A minibinder against an Actinomycetota anti-sigma factor

The target was an anti-sigma factor from Actinomycetota, with the sequence: MKADEITLTMPRDRAFYTVAHLVLGGLGIRLNLTIENLEDLQLALDAVLERVRETDEVTITLRLKGGEIETAIGPMRDGVGDELEASGGEEVGLRRILDTLVDRVELSPGEGGDWVKLTKAVEVRSE

The starting minibinder had the sequence: MTEKEKIEKELKEKKEEFYKQLKEKNIETLEELADALHEFLKKNGGPLYYKAKISVPGKSYPNN

Computed backbone of the complex, before any changes:
């Protein structure tokens, strides 16, 4: 059984965000995502990409799983865990931003450091 | 505007054509998406093409 995933490794420069958006957009067409859901996921991806480690490259993996899109981004800079756990108070933190855009935000260890996983439920239209 | 920024802007302008092509091809698998994206970047990505590495399980796309 083939894993249903696509991986993009690219420089972390903002110029390459458009490439990541193209991958998401292509997946969105395959899944018939609404424009709003696609744009939300693209904004969430941008917010995470701004926190990538000061290295030359970032890796983004998109997986389709059980009616959900999982987007894993990494490796992340030190302190992203603290930013995700910094909830409450009057400041808008990274987790609160992401929670408005996607259904679930997770941080887990992976190659090269911690990775952020964004999960968005999708409506699958049969016929 | 830098050369990279100009190419990025042009790529953004062409993204709707990329999406239209995906619909016309009736893409069903992520391998087919990767194939199409690779071709699109090869044609339209300029310097970005050589640094964006796409893969799916069992297949990588060379940038040369």

All structures and outcomes described here were predicted by computation, and none was measured by experiment.

The first design made K51N and K53R in the starting binder. K51, in the third helix, lay against target P11 and F16, while K53, in the binder's strand, paired its backbone with target T9 and formed a salt bridge with target E57. Predicted affinity hardly changed, so the start remained the parent sequence, the best design so far. Both new residues kept these contacts, and R53 also leaned on T9, suggesting that neither lysine was specifically needed.

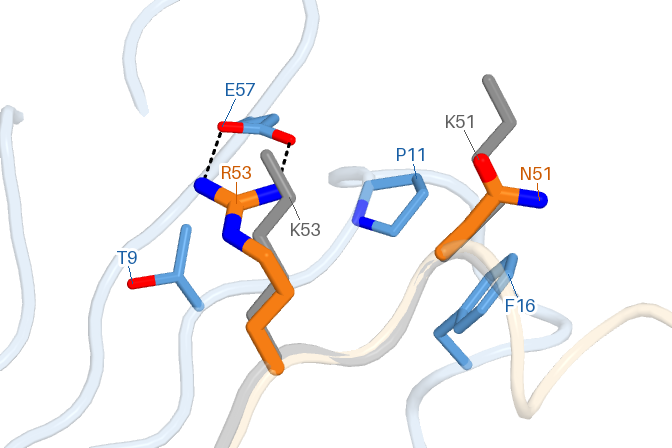
K51N and K53R beside target T9, P11, F16 and E57, with old side chains gray, new ones orange and target residues blue. In every panel, a dashed line is a polar contact in that particular model; the text counts only contacts that most of the models share.

The next design combined Y19N and V56A. Y19, in the first helix, rested on target G25 and I29, and the loop residue V56 on target I6. The modelled interaction got weaker, and both substitutions were dropped. N19 reached only I29, A56 just grazed target E5, and binder L22 lost contact with target G26. Reduced nonpolar coverage was the likely cause, although either substitution could have been responsible.

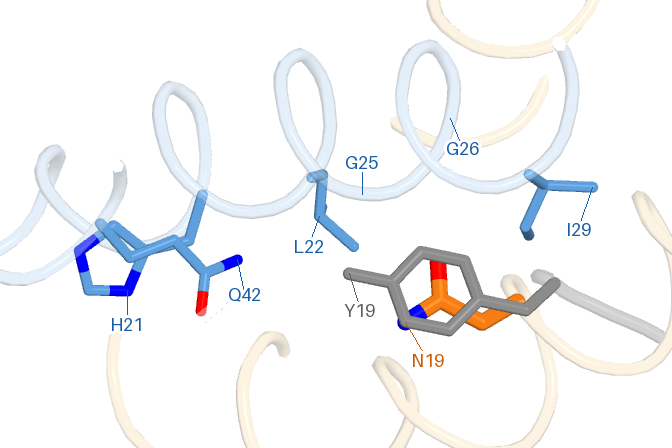
Y19N near target L22, G25, G26 and I29.

K53A replaced the strand lysine that paired with target T9 and bridged to target E57. The design ranked level with the parent sequence, which was retained. Alanine gave up the salt bridge but kept the backbone hydrogen bond, implying that the charge pair contributed little.

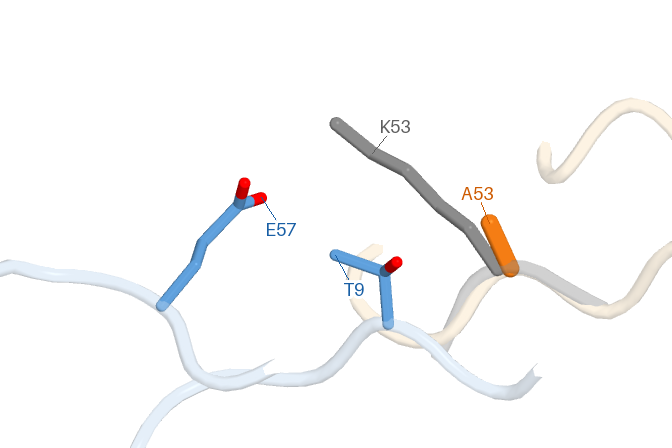
K53A beside target T9 and E57.

E8R and A34Q were made together. E8, in the first helix, touched target A15 and hydrogen-bonded to target T18, while A34, in the second, only brushed target I6. By the score, the design was about equal to the parent sequence and did not replace it. R8 skimmed target R14, A15 and T18, and Q34 stayed marginal. Binder I54 gained contact with target V23, and the K53 salt bridge disappeared. These changes may have been minor or may have offset each other.

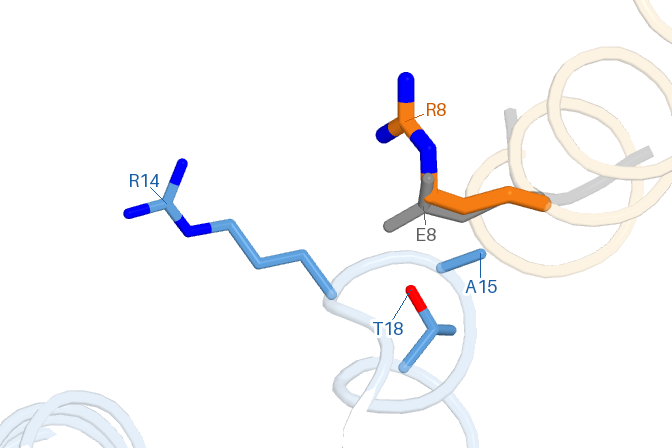
E8R near target R14, A15 and T18.

Another design paired F40W with K53R. F40, in the second helix, sat against target L22, and K53 engaged target T9 and E57. The ranking stayed much the same, and neither was kept. W40 still met L22, and R53 added packing on T9. Binder L48 reached target V19, but the links from binder K4, E8 and L33 to target D13, T18 and L27, respectively, were lost. The larger ring found no new partner, which may explain the lack of gain.

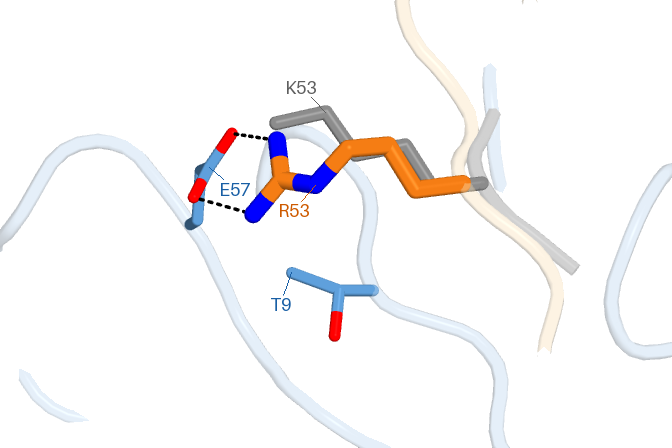
K53R beside target T9 and E57.

S55V altered a strand residue whose backbone hydrogen-bonded to target T7. Predicted affinity held steady, and serine stayed. Valine preserved the bond, though a few contacts lapsed elsewhere, including that of binder P57 with target E5. Valine generally suits strands, but this position seemed to act through its main chain.

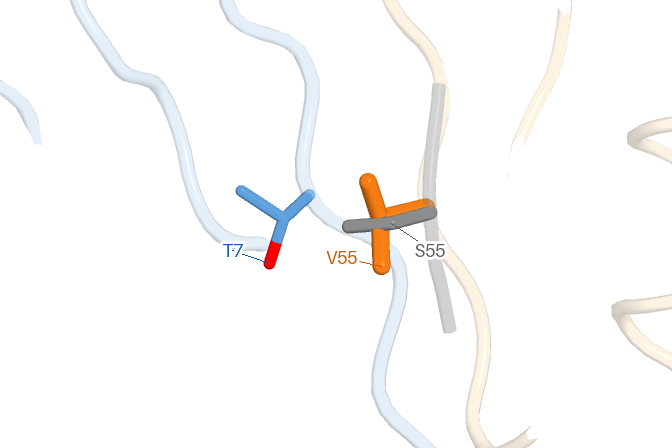
S55V opposite target T7.

L48I changed a third-helix leucine that lay against target F16. The modelled interaction was about as strong as before, and the parent sequence stood. Isoleucine met the same ring, so the contact apparently tolerated either branching pattern.

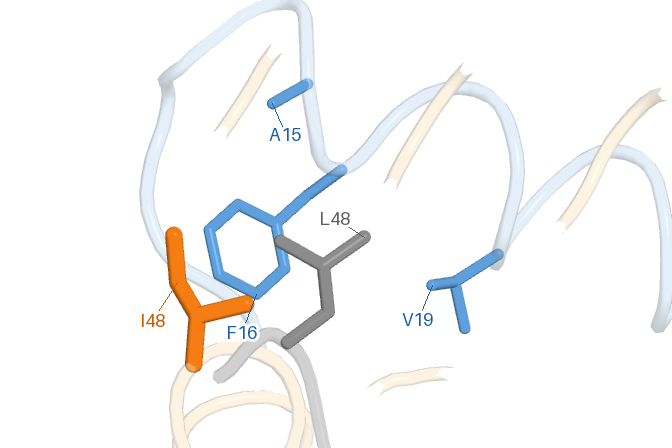
L48I near target A15, F16 and V19.

K4L and L30S came next. K4, in the first helix, formed a salt bridge with target D13 and touched target A15. L30, in the second, lay against target D4, E5, I6 and L64. Predicted affinity increased, and this design became the parent sequence. L4 kept only the A15 contact, whereas S30 hydrogen-bonded to target D4, R30 and the backbone of E5, and binder I27 settled against R30. A small hydroxyl group plausibly suited these polar neighbors better than leucine, but neither substitution was tested alone.

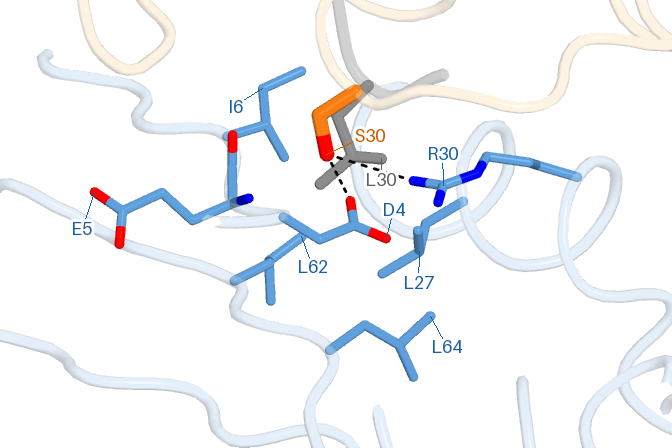
L30S among target D4, E5, I6, R30 and L64.

I27V and E28P changed the loop between the first two helices, where I27 leaned on target R30 and the backbone of E28 hydrogen-bonded to it. The design ranked worse and was discarded. Both new residues made only glancing contact with R30, binder S30 lost its hydrogen bond to that arginine, and binder L37 parted from target V23. Proline's restricted backbone, the shorter valine or both probably disturbed the fit around R30.

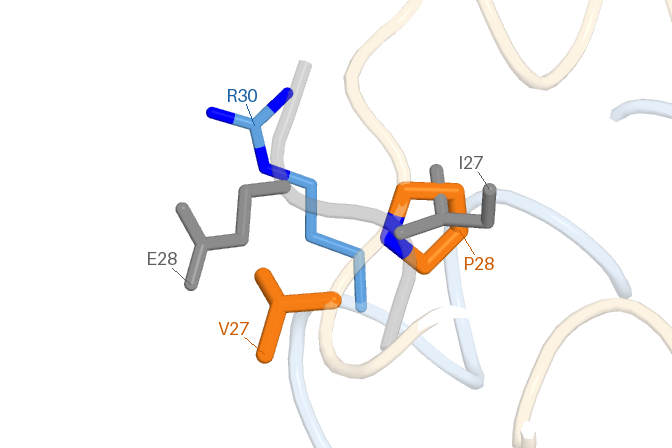
I27V and E28P beside target R30.

M1H and K15L altered the binder's first residue, which had no lasting target contact, and a first-helix lysine that only brushed target L22. No real change in predicted affinity followed, and neither was adopted. H1 remained unengaged, while L15 packed against L22, an addition apparently too modest to matter.

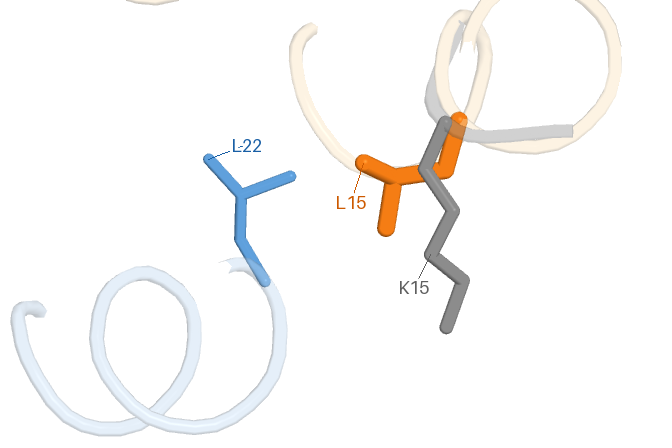
K15L beside target L22.

Y19F removed the hydroxyl from the ring lying on target L22, G25 and I29. This design was superior by the score and became the parent sequence. F19 kept those partners and added target G26, while binder E8, K12 and K15 gained packing along the same target helix. Glycines leave a shallow patch of exposed backbone, which a flat, wholly nonpolar ring may have covered better than tyrosine or the smaller, polar asparagine.

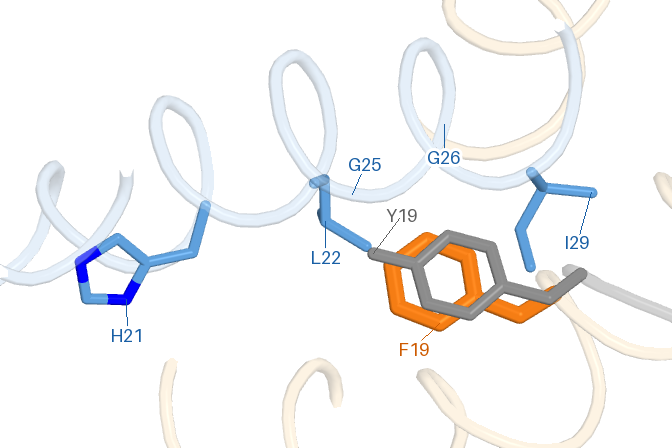
Y19F against target L22, G25, G26 and I29.

E28D was then combined with L37Q. The E28 backbone bonded to target R30, and L37, in the second helix, rested on target L22 and V23. Predicted affinity decreased, so the pair was set aside. D28 kept its bond, and Q37 still touched V23 while hydrogen-bonding to the backbone of L22 and V23. Contacts around target T18 rearranged, and binder A52 lost target F16. The likelier cause was the glutamine, since new hydrogen bonds often fail to repay the cost of stripping water from an amide in a nonpolar site.

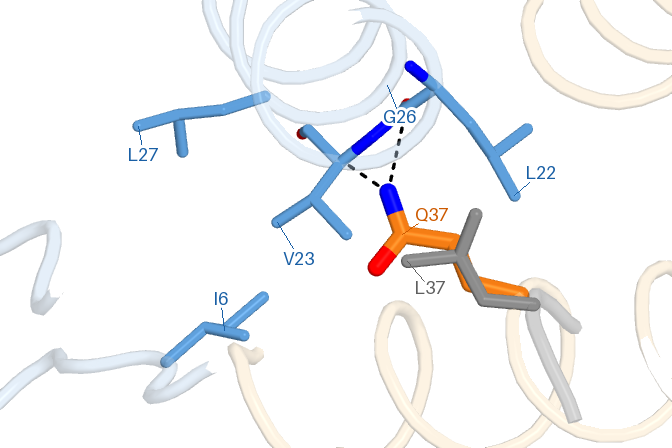
L37Q near target L22, V23, G26 and L27.

K53R was tried alone, on a parent sequence in which K53 made only its backbone bond to target T9. The two sequences ranked about equally, and lysine stayed. Arginine packed on T9 and restored the salt bridge to target E57, again suggesting that this side chain counted for little.

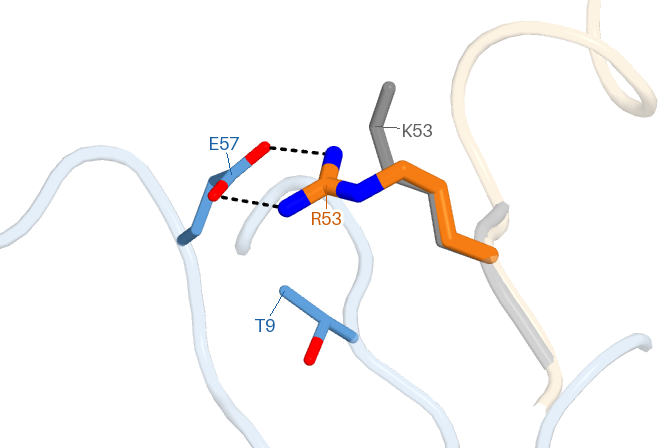
K53R with target T9 and E57.

E28D by itself shortened the loop residue whose backbone bonded to target R30. The modelled interaction was essentially unchanged, and glutamate was retained. Aspartate kept the bond, and its neutral effect pointed to L37Q as the source of the earlier loss.

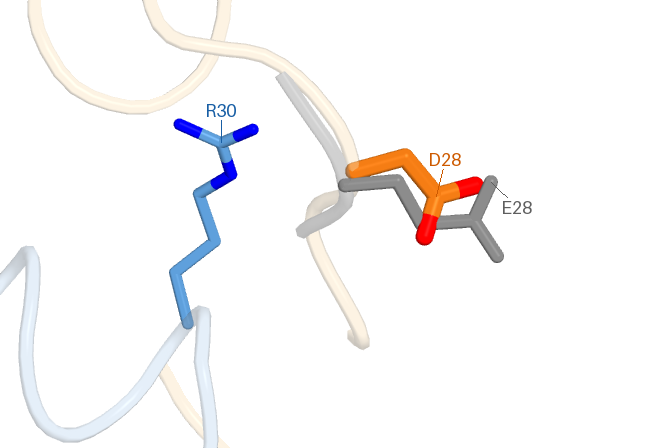
E28D beside target R30.

L4F and A52V were introduced together. L4 by now only grazed target A15, while A52, in the loop before the strand, touched target F16 and V19. The modelled interaction got stronger, and both entered the parent sequence. F4 packed against F16, and V52 added target M10 to alanine's partners. Nearby, binder I54 shifted from target V23 to L8, and binder L48 replaced L41 against target V19. Larger nonpolar groups probably filled the space around F16 more fully, although their separate shares were unresolved.

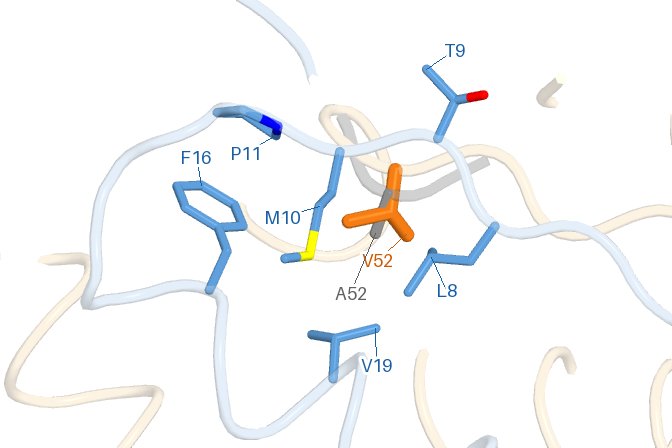
A52V among target L8, M10, F16 and V19.

K53W and I54N changed adjacent strand residues. K53 paired with target T9, and I54 lay against target I6 and L8. The design was inferior by the score and was not kept. W53 preserved the backbone bond, but N54 scarcely reached target T7 and L8, and binder V52 lost target M10. Because position 53 had tolerated both alanine and arginine, the loss of the nonpolar isoleucine was the more probable cause.

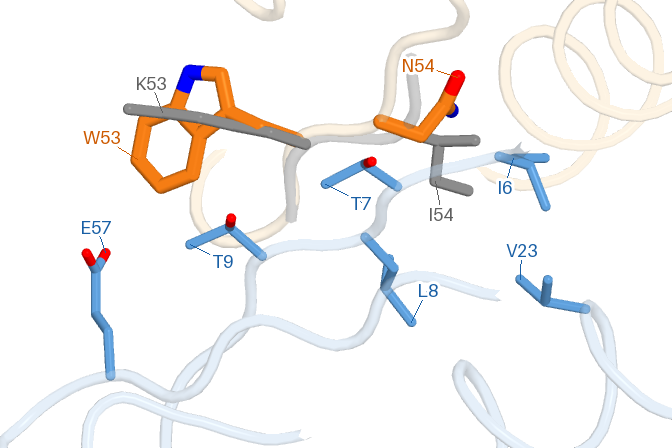
K53W and I54N opposite target I6, T7, L8 and T9.

The best design overall carried K4F, Y19F, L30S and A52V relative to the start. It ranked far better than the starting binder, and its interface was predicted with confidence. Its sequence was: MTEFEKIEKELKEKKEEFFKQLKEKNIETSEELADALHEFLKKNGGPLYYKVKISVPGKSYPNN

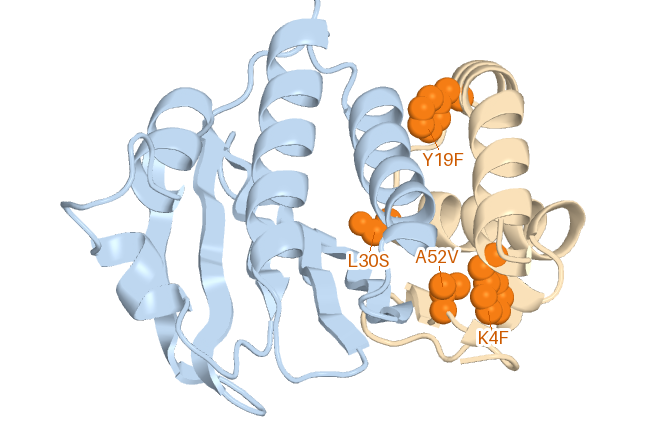
The final complex, with the target pale blue, the binder pale orange and the side chains that differ from the start as orange spheres.

Against this target, the predictions favored nonpolar coverage of the helical surface. Binder F19 lay over target G25, G26 and I29, supported along that helix by binder F18, L22, L33, L37 and F40, and Y19F was the only gain traced to a single substitution. Around target M10, F16 and V19, they favored the bulkier pair of binder F4 and V52. Near target D4, E5 and R30, the preference appeared to be for a small hydrogen-bonding residue at binder position 30, beside a loop that kept I27 and the backbone of residue 28 against the arginine.

The binder's strand paired with target T9 and T7 through the backbone at positions 53 and 55, where side chains seemed to matter little, while nonpolar I54 and V56 covered target I6. The predictions disfavored designs with polar amides at binder positions 19, 37 or 54, alanine at 56, or valine and proline at 27 and 28, although each was tested as part of a pair. A salt bridge to target E57 brought no evident predicted benefit.